# Fitting a nanobody to the basic helices of ribosomal protein uS15

An exposed methionine, ringed by arginines and lysines, lay at the centre of this site on small ribosomal subunit protein uS15 from Pseudothermotoga lettingae. All structures and binding outcomes here were computed, and only experiments could confirm them.

Target sequence: MNQEEKKKIIEQFRINEKDTGSAEVQVAILTARIRHLTEHLKAHPKDFHSRRGLMKMVGRRRKLLRYLRKSNPESYKSLIEKLNLRG

Starting nanobody (VHH): QVQLQESGGGLVQPGGSLRLSCAASGFIFDEVMGSWVRQAPGEGREWVSDIFPEVGYIFYADSVKGRFTIARDNVKNTLYLLMDSLKSDDTAVYYCARVTLDDDDDEDDLVYHWGQGTQVTVSS

Co-folded model of the target and the binder:
């Protein structure tokens, strides 16, 4: 993912103008990276580095989503709808 | 406590079919990668198929593509491997596995939980 894609995601999902690292932004960035890596693995199934990387990103996103569900359920619901995730 | 129980193995003729089942307790397959791995006598382990529904990922080894199908039943919390057109080379012990991350620190590693295995023998 390039810097322009990352900045666009940050702007779309930031909770305020100063937000570059909230749980919402991190989940959005991880989701984009997860989707890119998943498509890569469909074409390159023996890339074990990418397989491990995929599992790491999904685990990290799940932790952040779990935190959001407890700390800000309204934001959590909005985020999973925007990203088309299943909770 | 995480538990995995394979079943459905047996003796079958070449060209036959079997359905392997992996019943799980202590976790839900929806949130993890599930795998089928096999080991023939005197050989290393071969990853046969993976399913990771959270990201829409399914993998099949070249040796089984078009013949095997991995599937998941969330109601029964069971992972399946549907095996068709079996060959003698498919003879092996088949293990179900749960793959997760160790969430201890920033050096996360994959953690595997294995079942006991079920024997598949393809012989005339």
């Amino acid at each position: 993912m390039n810097q322009e894609e990352k900045k666009k995601i940050i702007e779309q999902f930031r909770i305020n103008e100063k937000d570059t690292g909230s749980a919402e932004v991190q989940v959005a960035i991880l989701t984009a990276r997860i989707r890119h890596l998943t498509e890569h693995l469909k074409a390159h199934p023996k890339d074990f580095h990418s397989r491990r990387g995929l599992m790491k990103m999904v685990g990290r996103r799940r932790k952040l989503l779990r935190y959001l569900r407890k700390s800000n359920p309204e934001s959590y619901k909005s985020l999973i709808e925007k990203l088309n995730l299943r909770g | 406590q995480v538990q995995l129980q394979e079943s459905g193995g047996g003796l079958v003729q070449p060209g036959g079919s079997l359905r392997l089942s992996c019943a799980a307790s202590g976790f839900i397959f929806d949130e993890v990668m599930g795998s089928w791995v096999r080991q023939a006598p005197g050989e290393g382990r071969e990853w046969v198929s993976d399913i990771f529904p959270e990201v829409g990922y399914i993998f099949y080894a070249d040796s089984v593509k078009g013949r095997f199908t991995i599937a998941r039943d969330n109601v029964k919390n069971t992972l399946y491997l549907l095996m068709d057109s079996l060959k003698s080379d498919d003879t092996a012990v088949y293990y179900c596995a749960r793959v997760t991350l160790d969430d201890d620190d920033d050096e996360d590693d994959l953690v595997y939980h294995w079942g006991q295995g079920t024997q598949v023998t393809v012989s005339s």

Numbering is sequential along each chain and follows no antibody scheme. Each design was built on, and compared with, the best one so far, called the reference. Swaps were carried forward only where stated.

## Around target Met55

The first swap was F52I in CDR2, where binder Phe52 lay against target Met55 and Val58. Predicted affinity rose sharply, and this design became the reference. Ile52 met target Leu54 instead, while binder Val32 reached Met55 and binder Asp30 formed a salt bridge with target Arg66. The smaller side chain probably let CDR1 settle against the helix.

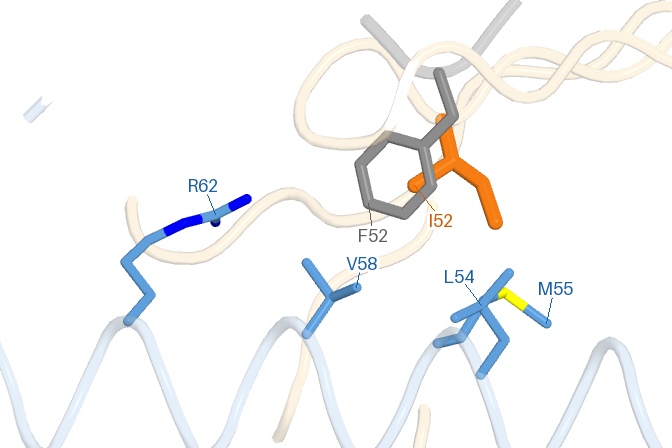
F52I, with the old side chain in gray, the new one in orange, and target Leu54, Met55, Val58 and Arg62 in blue. Throughout, dashed lines are the polar contacts of just the one model drawn; a bond that most other predictions lack is treated as absent in the text.

Y112H changed a CDR3 tyrosine that only grazed target Met55. The design was predicted to bind worse. His112 made no lasting target contact, although contacts appeared elsewhere, including a salt bridge from binder Asp103 to target Lys63. The contacts did not explain the decline.

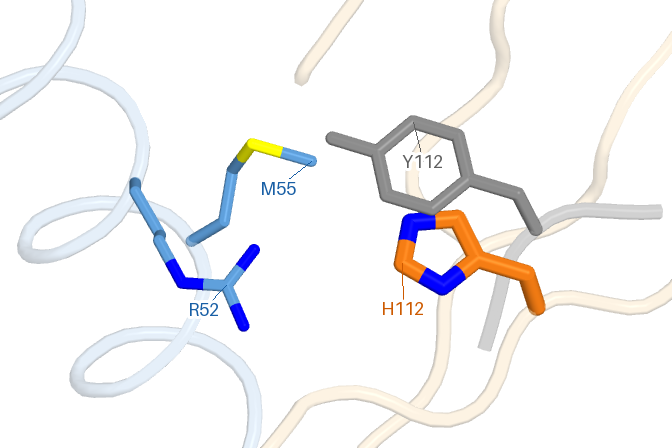
Y112H beside target Arg52 and Met55.

Y112L replaced the same tyrosine at the edge of target Met55. This design underperformed badly in silico. Leu112 stayed off the target, binder Val32 lost Met55, and binder Asp30 traded target Arg66 for Arg86. Tyr112 may have supported the shape of the loops, a job that histidine's ring could mimic better than leucine.

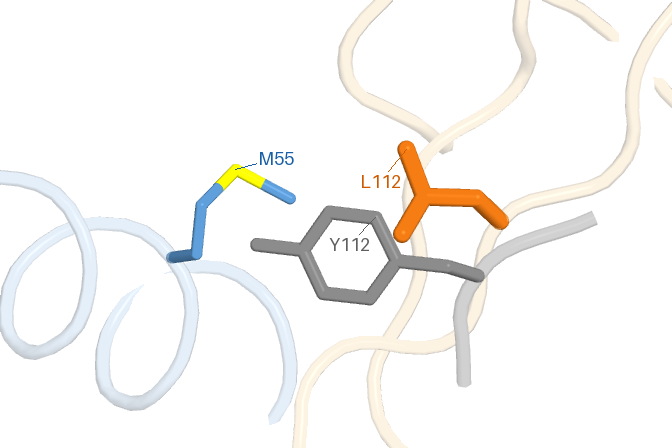
Y112L beside target Met55.

## The basic stretch from Arg61 to Lys63

E54Y replaced a CDR2 glutamate that touched target Val58 and formed salt bridges with Arg61 and Arg62. The result was a poorer predicted binder. The nanobody shifted, setting Tyr54 against target Arg61, Leu65 and Leu85, and binder Asp30 lost target Arg66. The acid had probably helped hold the binder in register with the arginines.

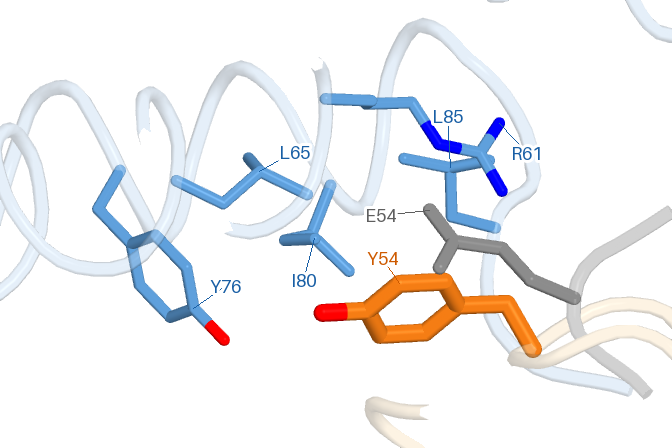
E54Y among target Arg61, Leu65, Tyr76, Ile80 and Leu85, with the old binder overlaid on the new pose.

In CDR3, D105Y replaced an aspartate paired with target Lys63. Predicted affinity hardly moved. Tyr105 found no stable partner, while binder Asp30 now touched Lys63. The salt bridge seemed dispensable, as ion pairs exposed to water often are.

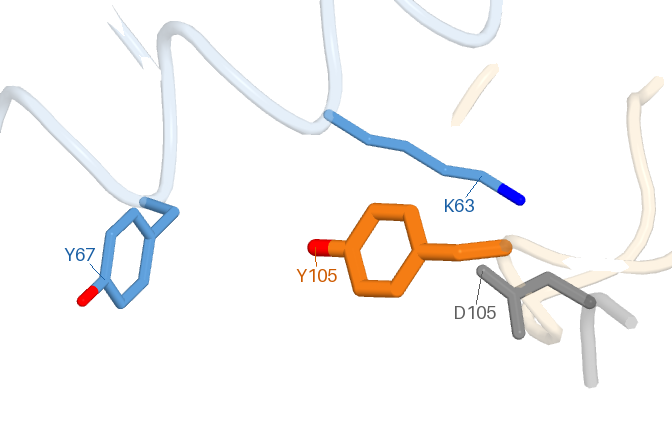
D105Y near target Lys63 and Tyr67, with the old binder overlaid on the new pose.

F29S in CDR1 and E107S in CDR3 came together, and neither old residue had a persistent target contact. The pair outperformed the reference in silico, and both were kept. Ser29 remained off the target, but binder Ser107 and Asp104 gained backbone hydrogen bonds to target Lys63. A better seating of CDR3 around that lysine was plausible, though neither swap could be credited alone.

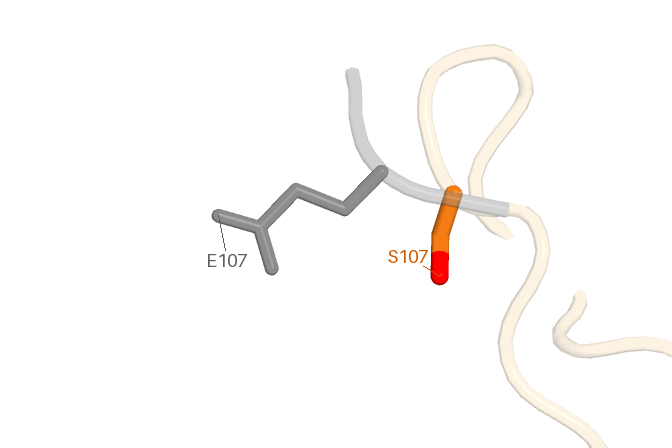
E107S, with no target residue near enough to draw.

## The Pro45 loop and Arg51

F59A changed a CDR2 phenylalanine that rested on target Pro45. The design was predicted to bind better and became the reference. Ala59 only brushed the proline, but the binder's framework Trp47 now reached target Pro45 and Lys46, and binder Tyr57 hydrogen-bonded to the backbone of target Leu41. Removing the ring apparently made room for its neighbours.

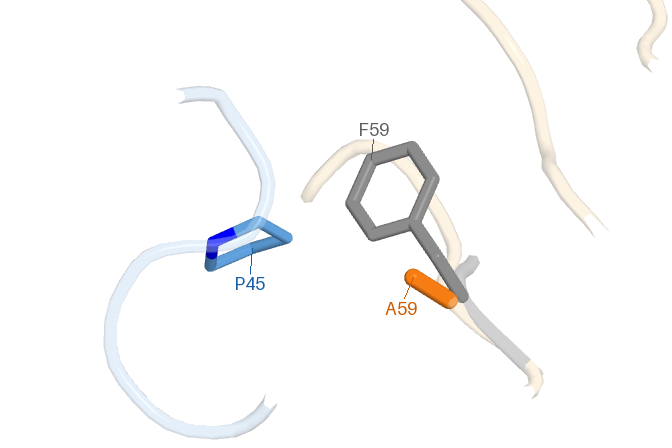
F59A beside target Pro45.

D50W replaced the CDR2 aspartate that lay against target Arg51 and paired with its charge. Predicted binding was about the same. Trp50 covered target Pro45, Phe48 and Arg51, while binder Trp47 moved from Pro45 and Lys46 to Arg51. Aromatic packing against the arginine may have offset the lost salt bridge.

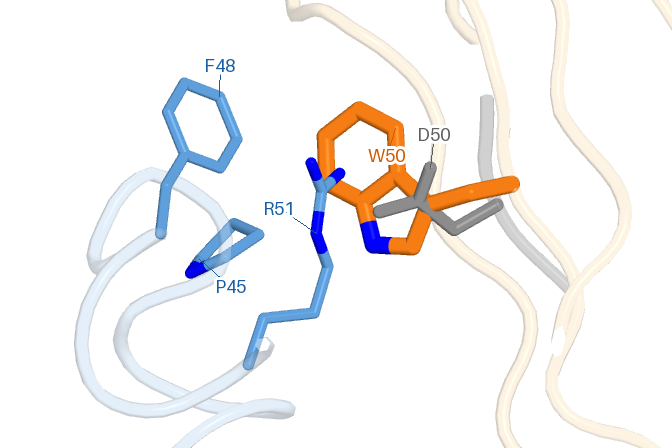
D50W with target Pro45, Phe48 and Arg51.

## Along the helix from Arg51 to Lys63

M33G and D105P were combined. Met33, in CDR1, had leaned on target Arg51 and Met55, while binder Asp105 now only skimmed target Lys63. The design ran level with the reference in silico. Gly33 kept a faint contact with Met55, as Pro105 did with Lys63. Binder Ile52 gained contact with Met55, perhaps making up for the missing side chain.

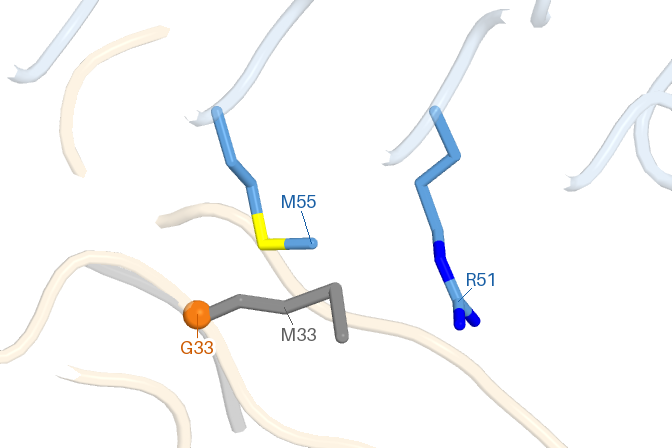
M33G beside target Arg51 and Met55.

E54K came with V99W in CDR3. Binder Glu54 had touched target Val58 and paired with Arg62, and binder Val99 had sat on target Met55. Predicted affinity fell steeply. In a shifted pose, Lys54 hydrogen-bonded to the backbone of target Arg86, Trp99 met target Arg52 and Met55, and binder Asp30 lost its links to target Arg62 and Arg66. Charge repulsion, crowding at Met55, or both could have been responsible.

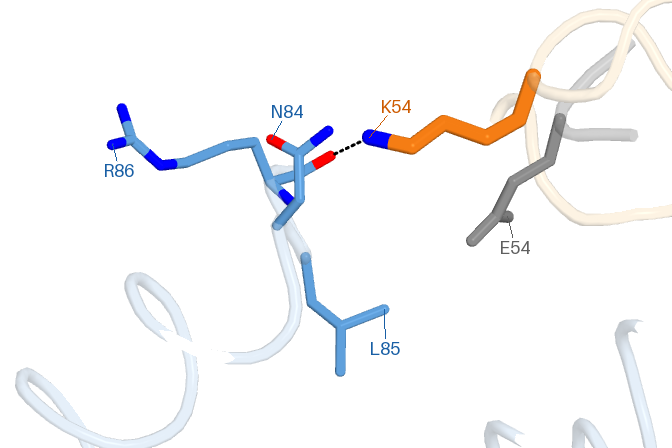
E54K near target Asn84, Leu85 and Arg86, with the old binder overlaid on the new pose.

S107D altered the CDR3 serine whose backbone bonded to target Lys63. The design was expected to bind about as well as the reference. Asp107 lost that contact, but binder Asp108 formed a salt bridge with Lys63, suggesting that this acidic loop could hold the lysine in several ways.

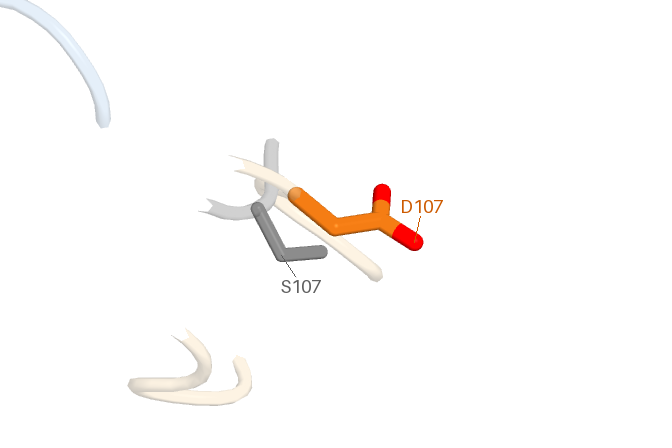
S107D, with no target residue within drawing range.

I52W was then paired with S107D, changing the binder's contacts with target Leu54 and Lys63, respectively. This design was expected to be a much weaker binder. Trp52 touched target Leu54 and Met55, and Asp107 grazed Lys63, while binder Val32 lost target Val58 and binder Trp47 lost target Phe48. Since S107D alone had been neutral, the tryptophan was the likely cause, its bulk wedging the surfaces apart as phenylalanine may have done.

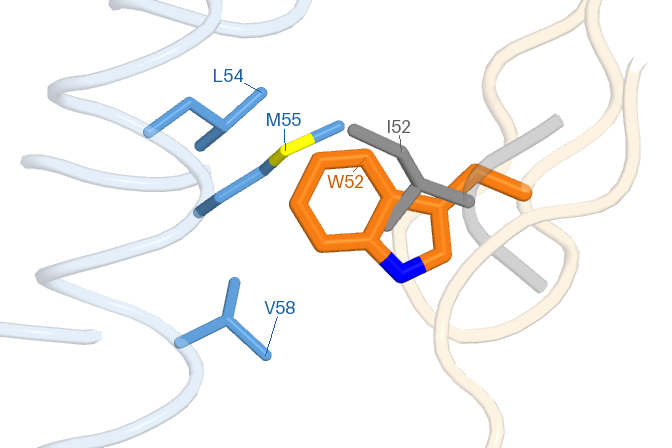
I52W against target Leu54, Met55 and Val58.

## The flanks of the site, from Leu41 to Lys63

Y57E replaced a CDR2 tyrosine that lay across target Thr38, Leu41 and Lys42 and bonded to the Leu41 backbone. The design underperformed in silico. Glu57 kept Thr38 and gained a salt bridge with target Arg51, while binder Asp30 lost target Arg62. The new ion pair apparently could not replace the ring's broad packing and hydrogen bond.

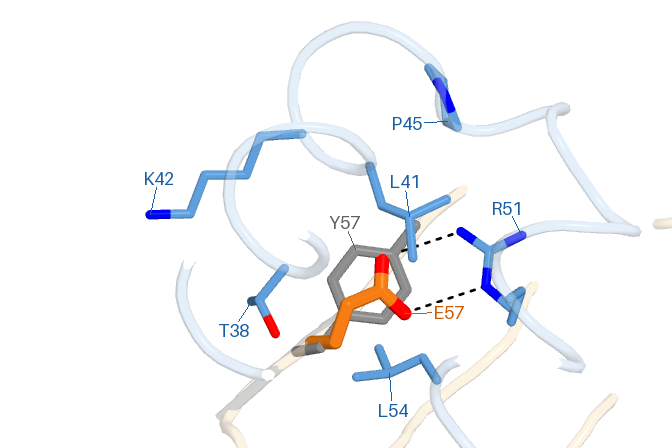
Y57E among target Thr38, Leu41, Lys42, Pro45, Arg51 and Leu54.

D104E lengthened a CDR3 acid whose backbone bonded to target Lys63. Predicted affinity was essentially unchanged. Glu104 had no consistent target contact, but binder Leu110 gained one with target Arg52. Other CDR3 bonds to Lys63 probably made this one expendable.

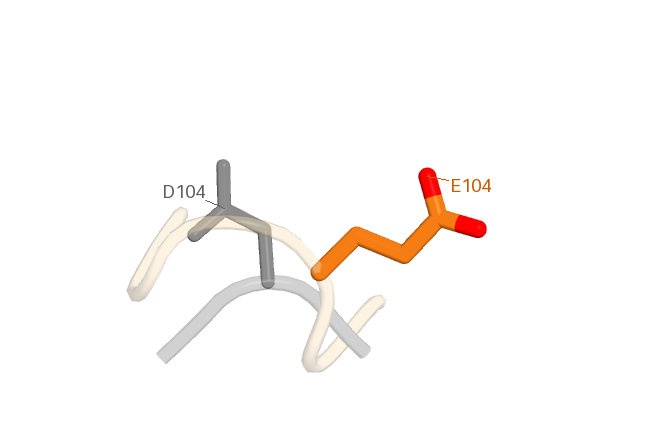
D104E, with no target residue close enough to show.

D50K put lysine in place of the binder aspartate paired with target Arg51. The result was a far poorer predicted binder. Lys50 still lay against Arg51, bringing positive charges together, while binder Met33 lost Arg51 and binder Trp47 lost target Pro45. Because uncharged tryptophan had been tolerated here, repulsion was a likelier explanation than the missing salt bridge alone.

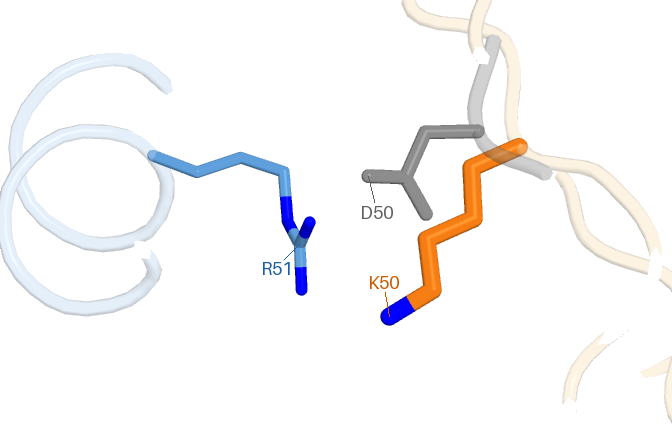
D50K beside target Arg51.

S35D changed a CDR1 serine at the fringe of target Arg51. In silico, the design performed much like the reference. Asp35 stayed just as marginal, presumably too poorly placed for its charge to help.

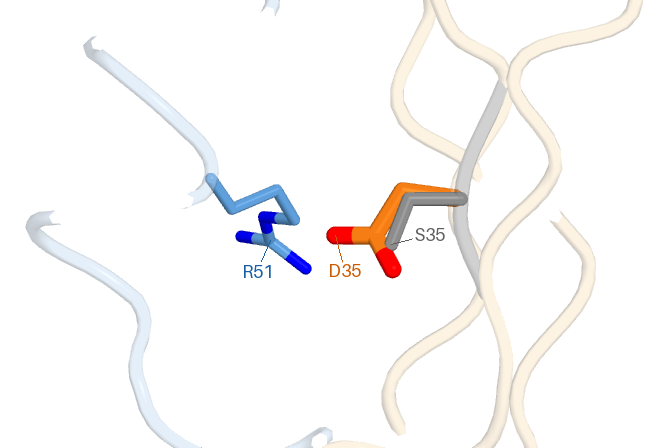
S35D near target Arg51.

D108Y replaced a CDR3 aspartate resting against target Lys56. Predicted binding held steady. Tyr108 spread over target Lys56, Gly59, Arg60 and Lys63, but binder Ile52 lost target Leu54, binder Asp104 lost its bond to Lys63, and binder Asp30 lost its salt bridge with target Arg62. The gains and losses seemingly cancelled.

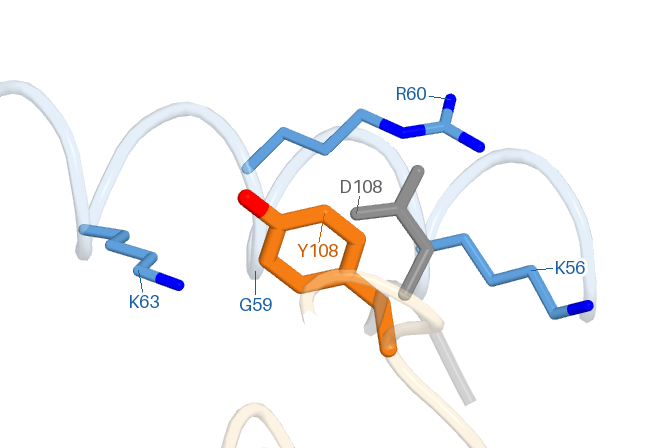
D108Y against target Lys56, Gly59, Arg60 and Lys63.

## The interface as a whole

The best design carried F29S, F52I, F59A and E107S. It was predicted to bind far better than the start, and its interface was modelled with confidence.

Final nanobody: QVQLQESGGGLVQPGGSLRLSCAASGFISDEVMGSWVRQAPGEGREWVSDIIPEVGYIAYADSVKGRFTIARDNVKNTLYLLMDSLKSDDTAVYYCARVTLDDDDDSDDLVYHWGQGTQVTVSS

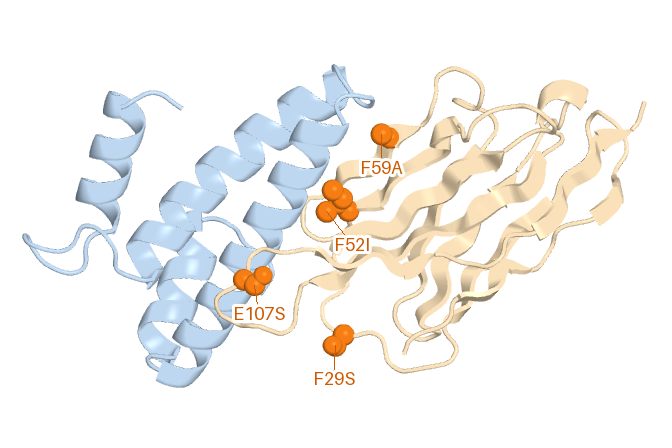
The final complex, with the target in pale blue, the binder in pale orange and the side chains that differ from the start as orange spheres.

The predictions favored a hydrophobic centre of modest side chains. Binder Val32, Met33, Val99 and Leu110 surrounded target Met55, and isoleucine at binder position 52, against target Leu54, did better than an aromatic ring. Aromatics suited the flank, with binder Tyr57 on target Leu41 and binder Trp47 on the Pro45 loop, helped by a small residue at position 59. Binder Tyr112 was worth keeping despite its minimal contact.

Around that centre, the predictions favored acids at binder positions 30 and 54 facing target Arg62 and its neighbours, aspartate or tryptophan at position 50 facing target Arg51, and CDR3 backbone hydrogen bonds to target Lys63. Extra acids brought no predicted gain, even on so basic a surface. The things to avoid in the binder were bulk at position 52, positive charge beside target Arg51, and the loss of Glu54, Tyr57 or Tyr112.